Antibody Recognition of a CopY Family Transcriptional Regulator

The target is a CopY family transcriptional regulator from Planctomycetota, possibly one domain of it, and the binder is an antibody Fv. Residues are numbered sequentially along each chain.

Target sequence: MARKKSSNAKGTLPPAELDVLACIWKQGPTTARQIRQMMLKYRPMAHGSVVTLLTRLEHKNYVTREKGPVGKAFIYKCKDKPEVVHKKLVKDMLTRVFNGNVNAMINTVRSAAR

Starting antibody, heavy and light chains: VH: QVQLQQPGTDLVKPGASVKLSCKASGYFFTDYAMHWVKQRPGQGLEWIGNIDPDDGVINQNEKFKNKATLTVDKSSSTAYMHLSSLTSEDSAVYYCAIRQFLEHYWGQGTTLTVSS VL: DIVMTQSQKFMSTSVGDRVSVTCKASQNIGSWLAWYQQKPGQSPKALIYSATNRLSGVPDRFTGSGSGTDFTLTISDVQSEDLTEYFCEQLRYVPLTFGGGTKLEIK

Backbone model:
């Protein structure tokens, strides 16, 4: 049973779903086939697997899809600007890993960046 | 590499019929609907219709309903457009094309001349 | 049928200029618009899909903008090879329809 989605995106994104979403951030509106092609060198997978990940992202309210009157494929686009999702990911790490300590997180970013 | 190969020219008499071909290569033929577009000088581009090679479903501009018949041959990866009852108004360049958002490939077009 | 109007059939410009080609739909087509370039004796070449997105290999001097009914193709830093014809096409409603074309000419 499909769950009704709110305008707010939920929780963490598994790595494969994040990879798919990042492809849409980079390309703009696009198809499952194009996403698969973009990921070939670092996350090869079957076309159906990409469609499954897109369906999960749609259920989580990160993407929407449309189909044209004469086309065979859906076009997928992000529901929110990338920075909305970036803030969500950062906030999740701040909460879970750094216990809300902003300065500790900033220091770690600076150290990781060298 | 995707290619849509069309004959360059065809010369026919008024009242006759012609079958224009479009041979596809470099992709799985059934992955994309095949579109046909007419271009007359001064008239611009007109979409004739498309055919889904997988199930044979056609979307067609009503203007061409009694003029053009779209078919495919999956075994040869070839799309066909049959034009009937030709008049001088049918003299044009006819393109086949596949296109789906960011994937666009056009044939070079067939120049059809209908002359009395 | 959706009428796509390119009000300027001819536009004069110079190499290095910025030029904008406009396209107006007779009703709301959202972002379901493509822009094409066509050189004499050649088939159309797609430049922009979904109103604002460049196809691969299209120079970044080509920019699409607009949604709904009013659309613009902007060419910054016009090059000599850009002095040719441009068409819009709506892909929202059957039959798919093209604009009448705009030919860019040397001033």
């Amino acid at each position: 049973m499909a769950r009704k989605k709110s305008s707010n995106a939920k929780g963490t994104l598994p790595p494969a779903e994040l990879d798919v979403l990042a492809c849409i951030w980079k390309q703009g509106p696009t198809t499952a086939r194009q996403i698969r092609q973009m990921m070939l060198k670092y996350r090869p997978m079957a076309h159906g697997s990409v469609v499954t990940l897109l369906t999960r992202l749609e259920h989580k309210n990160y993407v929407t899809r449309e189909k044209g009157p004469v086309g065979k494929a859906f076009i997928y686009k992000c529901k929110d600007k990338p920075e909305v999702v970036h803030k969500k990911l950062v906030k999740d790490m701040l909460t879970r890993v750094f216990n809300g300590n902003v300065n500790a997180m900033i220091n770690t970013v600076r150290s990781a960046a060298r | 590499q995707v290619q849509l190969q069309q004959p360059g020219t065809d010369l026919v008499k008024p009242g006759a019929s012609v079958k224009l071909s479009c041979k596809a290569s470099g992709y799985f033929f059934t992955d994309y609907a095949m579109h046909w577009v007419k271009q007359r000088p001064g008239q611009g581009l007109e979409w004739i219709g498309n055919i889904d090679p997988d199930d044979g479903v056609i979307n067609q501009n009503e203007k061409f309903k009694n003029k053009a018949t779209l078919t495919v041959d999956k075994s040869s990866s070839t799309a066909y457009m049959h034009l009937s009852s030709l008049t001088s108004e049918d003299s044009a360049v006819y393109y086949c094309a596949i296109r789906q958002f960011l994937e666009h490939y056009w044939g070079q077009g067939t120049t059809l001349t209908v002359s009395s | 049928d959706i009428v796509m109007t390119q009000s300027q059939k001819f536009m004069s410009t110079s190499v290095g200029d910025r030029v904008s080609v406009t396209c107006k739909a007779s009703q709301n087509i959202g972002s379901w618009l493509a822009w094409y370039q066509q050189k004499p004796g050649q088939s159309p070449k797609a430049l922009i899909y979904s109103a604002t997105n460049r196809l691969s290999g299209v120079p970044d001097r080509f920019t699409g903008s607009g949604s709904g009914t009013d659309f613009t193709l902007t060419i910054s830093d016009v090059q000599s090879e850009d002095l040719t014809e441009y068409f819009c096409e709506q892909l929202r409603y059957v039959p798919l329809t093209f604009g009448g074309g705009t030919k860019l000419e040397i001033k």

All structures and binding effects described here are computed by models, not measured, and experiments could show something different.

The first variant carries the light-chain substitution p.Leu96Phe, in CDR-L3. It is predicted to bind worse than the parent sequence, which is kept. In the parent, light Leu96 rests against target Val70, a small contact between two greasy side chains. The model finds no dependable placement for the phenylalanine, so its new contacts cannot be read. Possibly the bulkier ring fits less easily beside Val70.

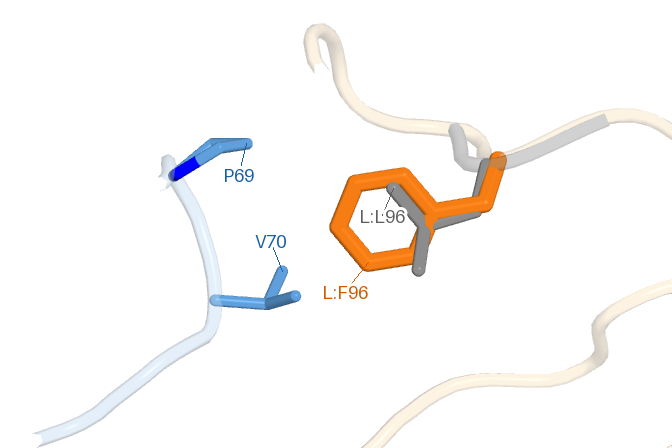
Light p.Leu96Phe near target Pro69 and Val70, with the old side chain in gray, the new one in orange and the target's residues in blue. Here and below, any dashes link polar atoms that lie close in one sampled model; only those that persist from model to model count as bonds in the text.

The next variant has the heavy-chain substitution p.Phe101Lys, in CDR-H3. Predicted affinity decreases, and the parent sequence stays unchanged. Heavy Phe101 lies against target Ile75, where two hydrophobic side chains shield each other from water. The lysine has no reliably modelled position. A likely reason for the decline is that a charged side chain is a poor partner for Ile75.

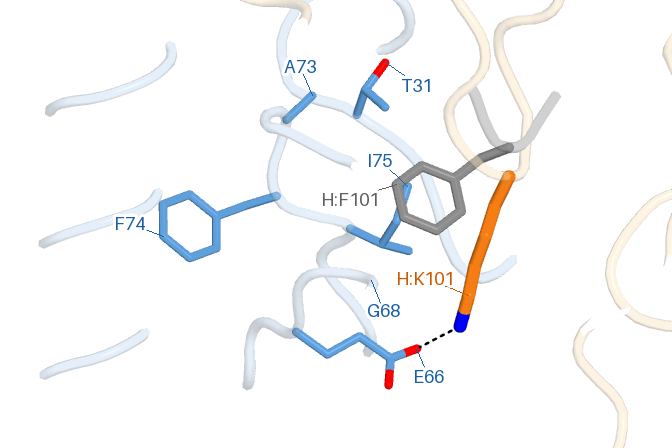
Heavy p.Phe101Lys, shown with target residues including Ala73, Phe74 and Ile75.

Light p.Tyr49Arg changes a framework residue that borders the CDRs. The variant is expected to be a weaker binder, so the parent sequence is retained. Light Tyr49 makes hydrogen bonds to target Gln27 and to the backbone of Pro29. With arginine, the model cannot settle the side chain, and neither bond can be counted on. The loss of tyrosine's polar contacts may account for the result.

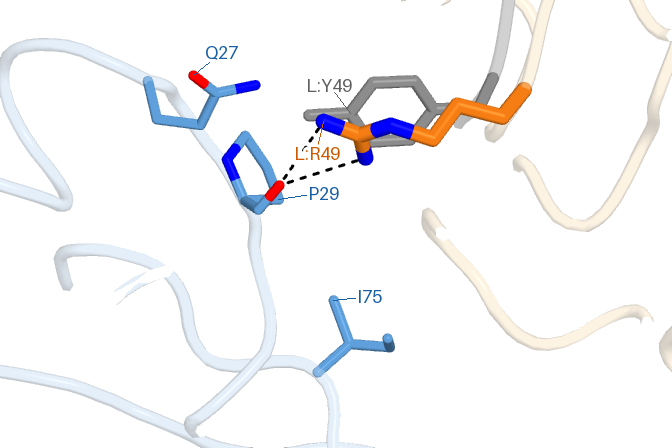
Light p.Tyr49Arg beside target Gln27, Pro29 and Ile75.

Two CDR-H3 substitutions come together in heavy p.Phe101Tyr/p.Glu103Asp. Predicted affinity is essentially unchanged, and the parent sequence is not replaced. Tyrosine at heavy 101 keeps the contact with target Ile75 and adds one with Pro29. Aspartate at heavy 103 keeps the salt bridge that glutamate makes with target Arg33 and adds a hydrogen bond to Thr31. Elsewhere, heavy Trp47 loses its contact with Val70, and light Trp32 loses one with Lys67. These gains and losses may roughly cancel. Both changes are conservative: one aromatic ring replaces another, and one acid replaces another.

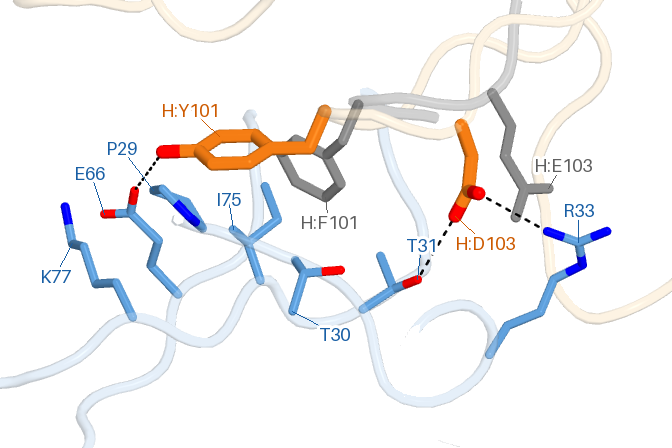
Heavy p.Phe101Tyr/p.Glu103Asp, with target residues including Pro29, Thr31, Arg33 and Ile75.

Heavy p.Tyr27Glu lies in CDR-H1. This variant is predicted to bind better, and it becomes the new parent sequence. Neither the tyrosine nor the glutamate holds a steady contact with the target in these models. What changes is nearby: heavy Phe28 now lies against target Arg33, and light Asn53 against Pro29. A negative charge close to the basic Arg33 may be favorable even without a defined salt bridge, though the contacts alone do not establish this.

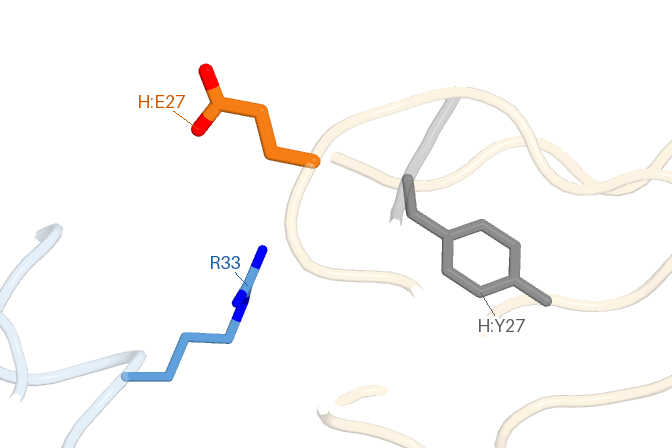
Heavy p.Tyr27Glu and target Arg33.

The following variant pairs heavy p.Asp31Tyr, in CDR-H1, with light p.Arg92Ile, in CDR-L3. It is predicted to bind far worse, and the parent sequence carries on. Heavy Asp31 forms a salt bridge with target Arg33, whereas light Arg92 only grazes Pro69. Neither replacement has a trustworthy modelled position. Tyrosine has no negative charge with which to pair with Arg33, which may explain much of the drop, but the two substitutions are not separated here.

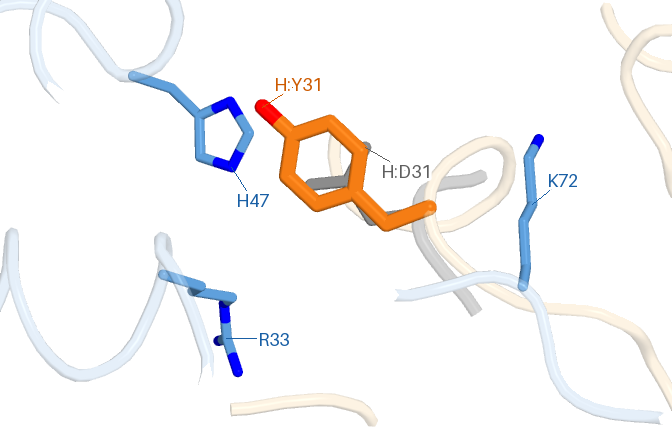
Heavy p.Asp31Tyr near target Arg33, His47 and Lys72.

Light p.Tyr93Ser is a single change in CDR-L3, from a large aromatic residue to a small polar one. It is expected to be a weaker binder, and the parent sequence is kept. Both the tyrosine and the serine touch target Pro69 only lightly, so the listed contacts do not explain the result.

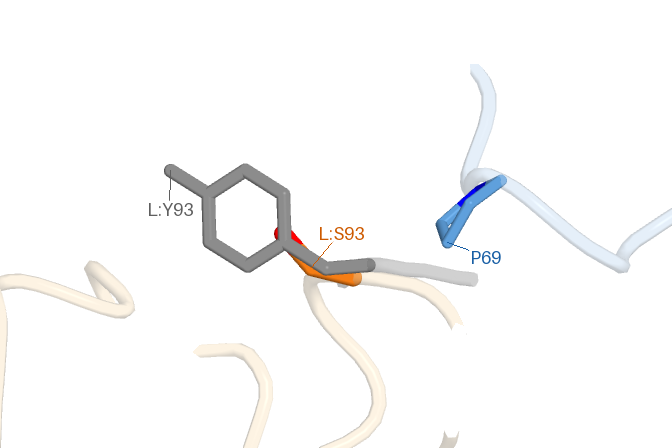
Light p.Tyr93Ser beside target Pro69.

In the next pair, heavy p.Leu102Phe in CDR-H3 is joined by light p.Arg92Lys in CDR-L3. Predicted affinity decreases, leaving the parent sequence in place. Heavy Leu102 nestles among target Gln27, Thr30 and Gln34, while light Arg92 has only a slight contact with Pro69. The modelled positions of both new side chains are uncertain. The larger phenylalanine may be harder to fit among those three residues, but the lysine could also contribute.

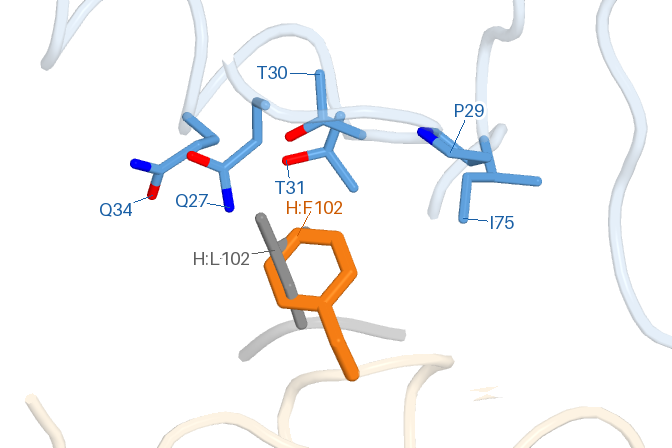
Heavy p.Leu102Phe, shown with target residues including Gln27, Thr30 and Gln34.

Heavy p.Asp52Gly, in CDR-H2, is combined with light p.Arg92Tyr, in CDR-L3. The variant is predicted to bind far worse and does not replace the parent sequence. Heavy Asp52 both touches target Lys72 and forms a salt bridge with it. Glycine has no side chain to do either, a plausible source of the loss. Light Arg92 again begins with only a faint contact at Pro69, and the tyrosine has no dependable placement, so its share remains unknown.

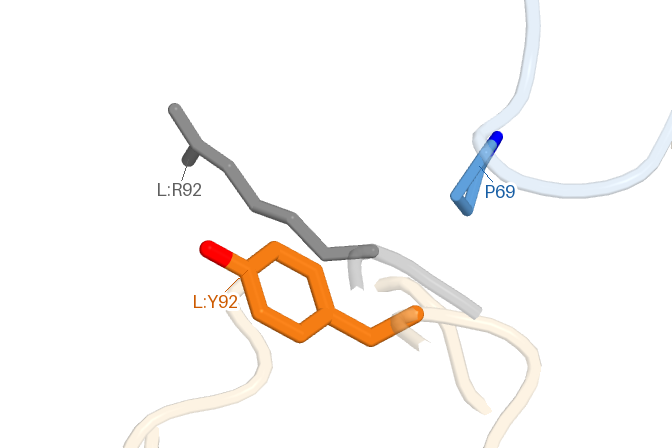
Light p.Arg92Tyr and target Pro69.

Heavy p.Gln100Val, in CDR-H3, is made together with light p.Tyr49Arg, the framework substitution met earlier. The pair is expected to be a much weaker binder, and the parent sequence is unchanged. Heavy Gln100 has hydrogen bonds to the backbone of target Lys72 and Ala73 and also lies against Ala73. Light Tyr49 has hydrogen bonds to Gln27 and to the backbone of Pro29, and it touches Pro29 as well. Neither new side chain is placed with confidence. Valine cannot form side-chain hydrogen bonds, which may add to the cost already predicted for arginine at light 49.

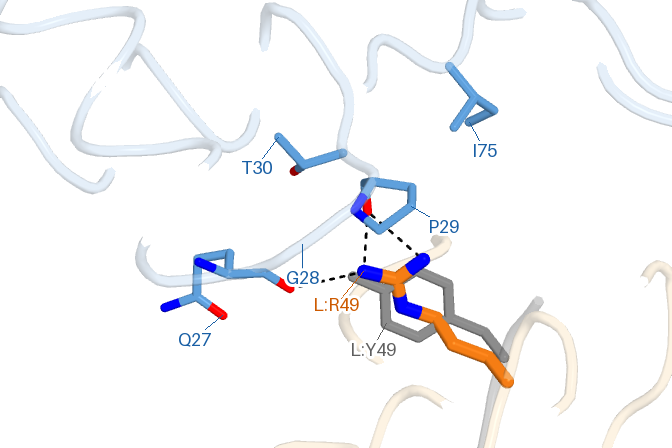
Light p.Tyr49Arg, shown with target residues including Gln27, Pro29 and Ile75.

Another double variant joins p.Phe29Leu in CDR-H1 and p.Gln100Tyr in CDR-H3, both in the heavy chain. It is predicted to bind far better and becomes the new parent sequence. Heavy Leu29 now touches target Arg33. Heavy Tyr100 has hydrogen bonds to the backbone of Gly68 and Ala73 and lies against Gly68, Val70, Gly71, Ala73 and Ile75. The whole pose also shifts: heavy Glu27 gains a salt bridge with Arg33, heavy Asp31 exchanges its salt bridge with Arg33 for a hydrogen bond to His47, and heavy Tyr32 reaches Ala73. Contacts by heavy Phe28 with Arg33 and by the backbone of heavy Thr30 with Lys72 disappear. Tyrosine's ability to combine aromatic contact with hydrogen bonding probably helps, but the gain belongs to the pair.

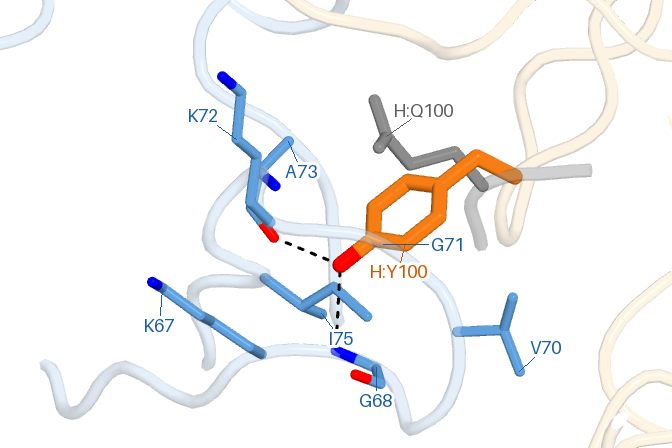
Heavy p.Gln100Tyr among target residues including Gly68, Val70, Ala73 and Ile75.

Heavy p.Arg99Asn, in CDR-H3, is now combined with light p.Tyr93Ser, the CDR-L3 change tried earlier on its own. This variant is predicted to bind better, so both substitutions enter the parent sequence. Heavy position 99 has no steady target contact before or after. Light Tyr93 has none in this parent, and Ser93 only brushes target Val70. Nearby, light Trp32 gains contact with Ile75, and light Leu96 regains Val70. Removing a positive charge at heavy 99 may suit a target surface rich in lysine and arginine. Serine at light 93 fared worse in the earlier parent, so its value may depend on its surroundings, and its share here is unresolved.

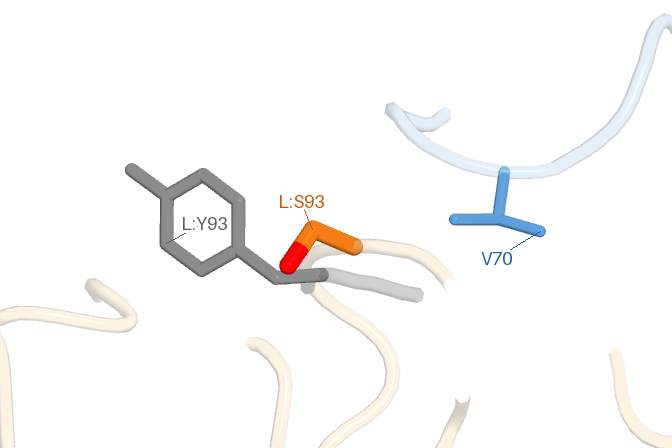
Light p.Tyr93Ser and target Val70.

Heavy p.Tyr100Arg returns to the center of CDR-H3. The variant is predicted to bind far worse, and the parent sequence stands. The arginine has no steady contact with the target, so tyrosine's hydrogen bonds to the backbone of Gly68 and Ala73 and its broad contact surface are all lost. Hydrogen bonds from heavy Glu103 to Thr31 and from heavy Tyr105 to Arg33 also vanish. Light Trp32 moves from Pro69 to Glu66 and Lys67, and light Tyr49 gains a hydrogen bond to the backbone of Gln27, but these do not appear to compensate. Losing the aromatic ring is a likely cause.

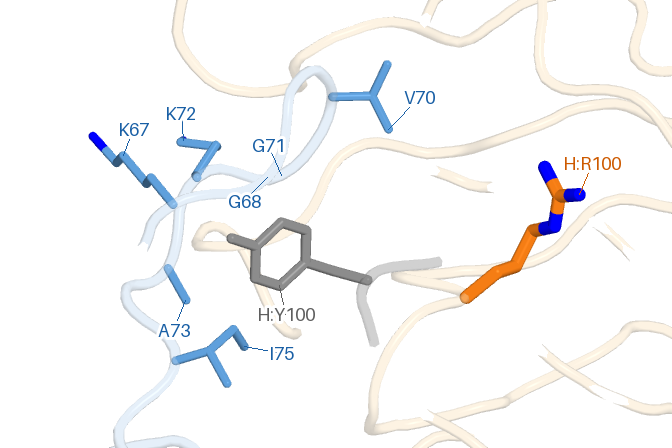
Heavy p.Tyr100Arg, with target residues including Gly68, Val70, Ala73 and Ile75.

Light p.Trp32Ile, in CDR-L1, and light p.Tyr49Ile, in the framework, are made together. Predicted affinity decreases greatly, and the parent sequence is retained. Light Trp32 covers target Gly68, Pro69 and Ile75, while light Tyr49 has a hydrogen bond to Gln27. Neither isoleucine has a reliable modelled position. Isoleucine is smaller than tryptophan and cannot replace tyrosine's hydrogen bond, so both changes may contribute.

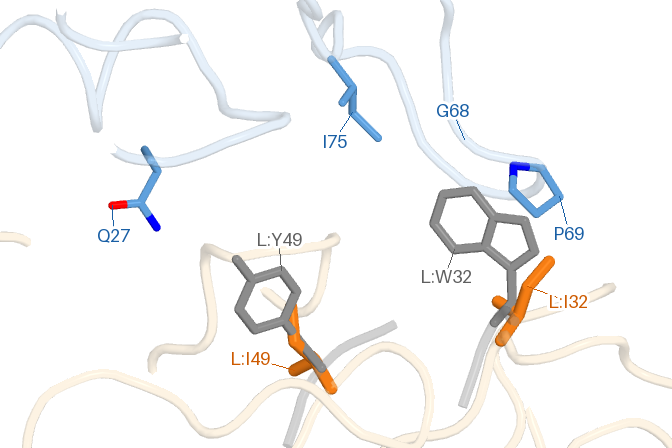
Light p.Trp32Ile/p.Tyr49Ile near target Gln27, Gly68, Pro69 and Ile75.

Heavy p.Asp31Trp, in CDR-H1, is paired with light p.Trp32Ile, in CDR-L1. The variant is expected to be a far weaker binder, and it is not carried forward. Heavy Asp31 makes only slight contact with target His47, Lys72 and Ala73 in this parent, whereas light Trp32 still covers Gly68, Pro69 and Ile75. Neither replacement is placed dependably. The loss of the broad tryptophan surface is one plausible reason, but the tryptophan at heavy 31 may also matter.

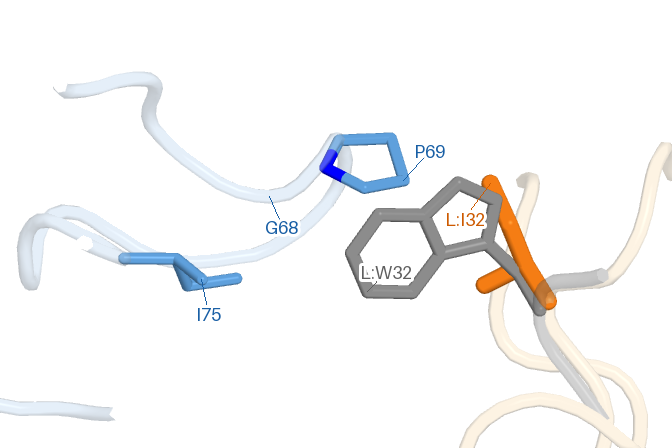
Light p.Trp32Ile, laid onto the parent pose, with target Gly68, Pro69 and Ile75.

The best design overall is therefore the variant that added heavy p.Arg99Asn and light p.Tyr93Ser. Relative to the start, it carries heavy p.Tyr27Glu/p.Phe29Leu/p.Arg99Asn/p.Gln100Tyr and light p.Tyr93Ser, and it is predicted to bind far better.

Final antibody, heavy and light chains: VH: QVQLQQPGTDLVKPGASVKLSCKASGEFLTDYAMHWVKQRPGQGLEWIGNIDPDDGVINQNEKFKNKATLTVDKSSSTAYMHLSSLTSEDSAVYYCAINYFLEHYWGQGTTLTVSS VL: DIVMTQSQKFMSTSVGDRVSVTCKASQNIGSWLAWYQQKPGQSPKALIYSATNRLSGVPDRFTGSGSGTDFTLTISDVQSEDLTEYFCEQLRSVPLTFGGGTKLEIK

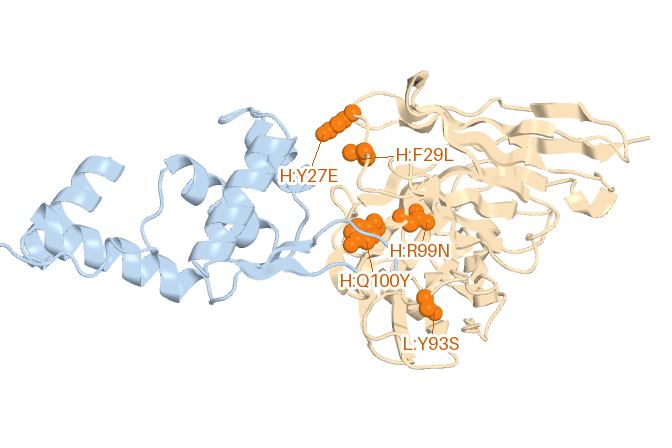
The whole final complex, with the target in pale blue, the binder in pale orange and the side chains that differ from the start as orange spheres.

For this target, the predictions favor acidic heavy-chain residues facing its basic side chains. In the final model, Glu27 pairs with target Arg33 and Arg36, Glu103 with Arg33, and Asp52 and Asp54 with Lys72. Glutamate at heavy 27 is supported by a variant of its own. Losing the acid at heavy 52 or 31 coincides with large predicted declines, but always alongside another change. At heavy 103, aspartate seems tolerable in place of glutamate.

The second need is an aromatic and hydrophobic surface for the stretch from target Gly68 to Ile75. Heavy Tyr100 is central, and its replacement by arginine alone is predicted to be very costly. Heavy 101 favors an aromatic residue over lysine. Light 96 favors leucine over phenylalanine, so more bulk is not always better. Light Trp32 also appears important, although isoleucine there was only tried with other changes.

At the edge near target Gln27 and Pro29, the predictions favor tyrosine at light 49, which can hydrogen bond there, and advise against arginine. Leucine at heavy 102 looks worth keeping, with less certainty. No replacement tried at light 92 accompanies an improvement, but none was tested alone. Serine at light 93 calls for caution, since its predicted effect differs between parent sequences.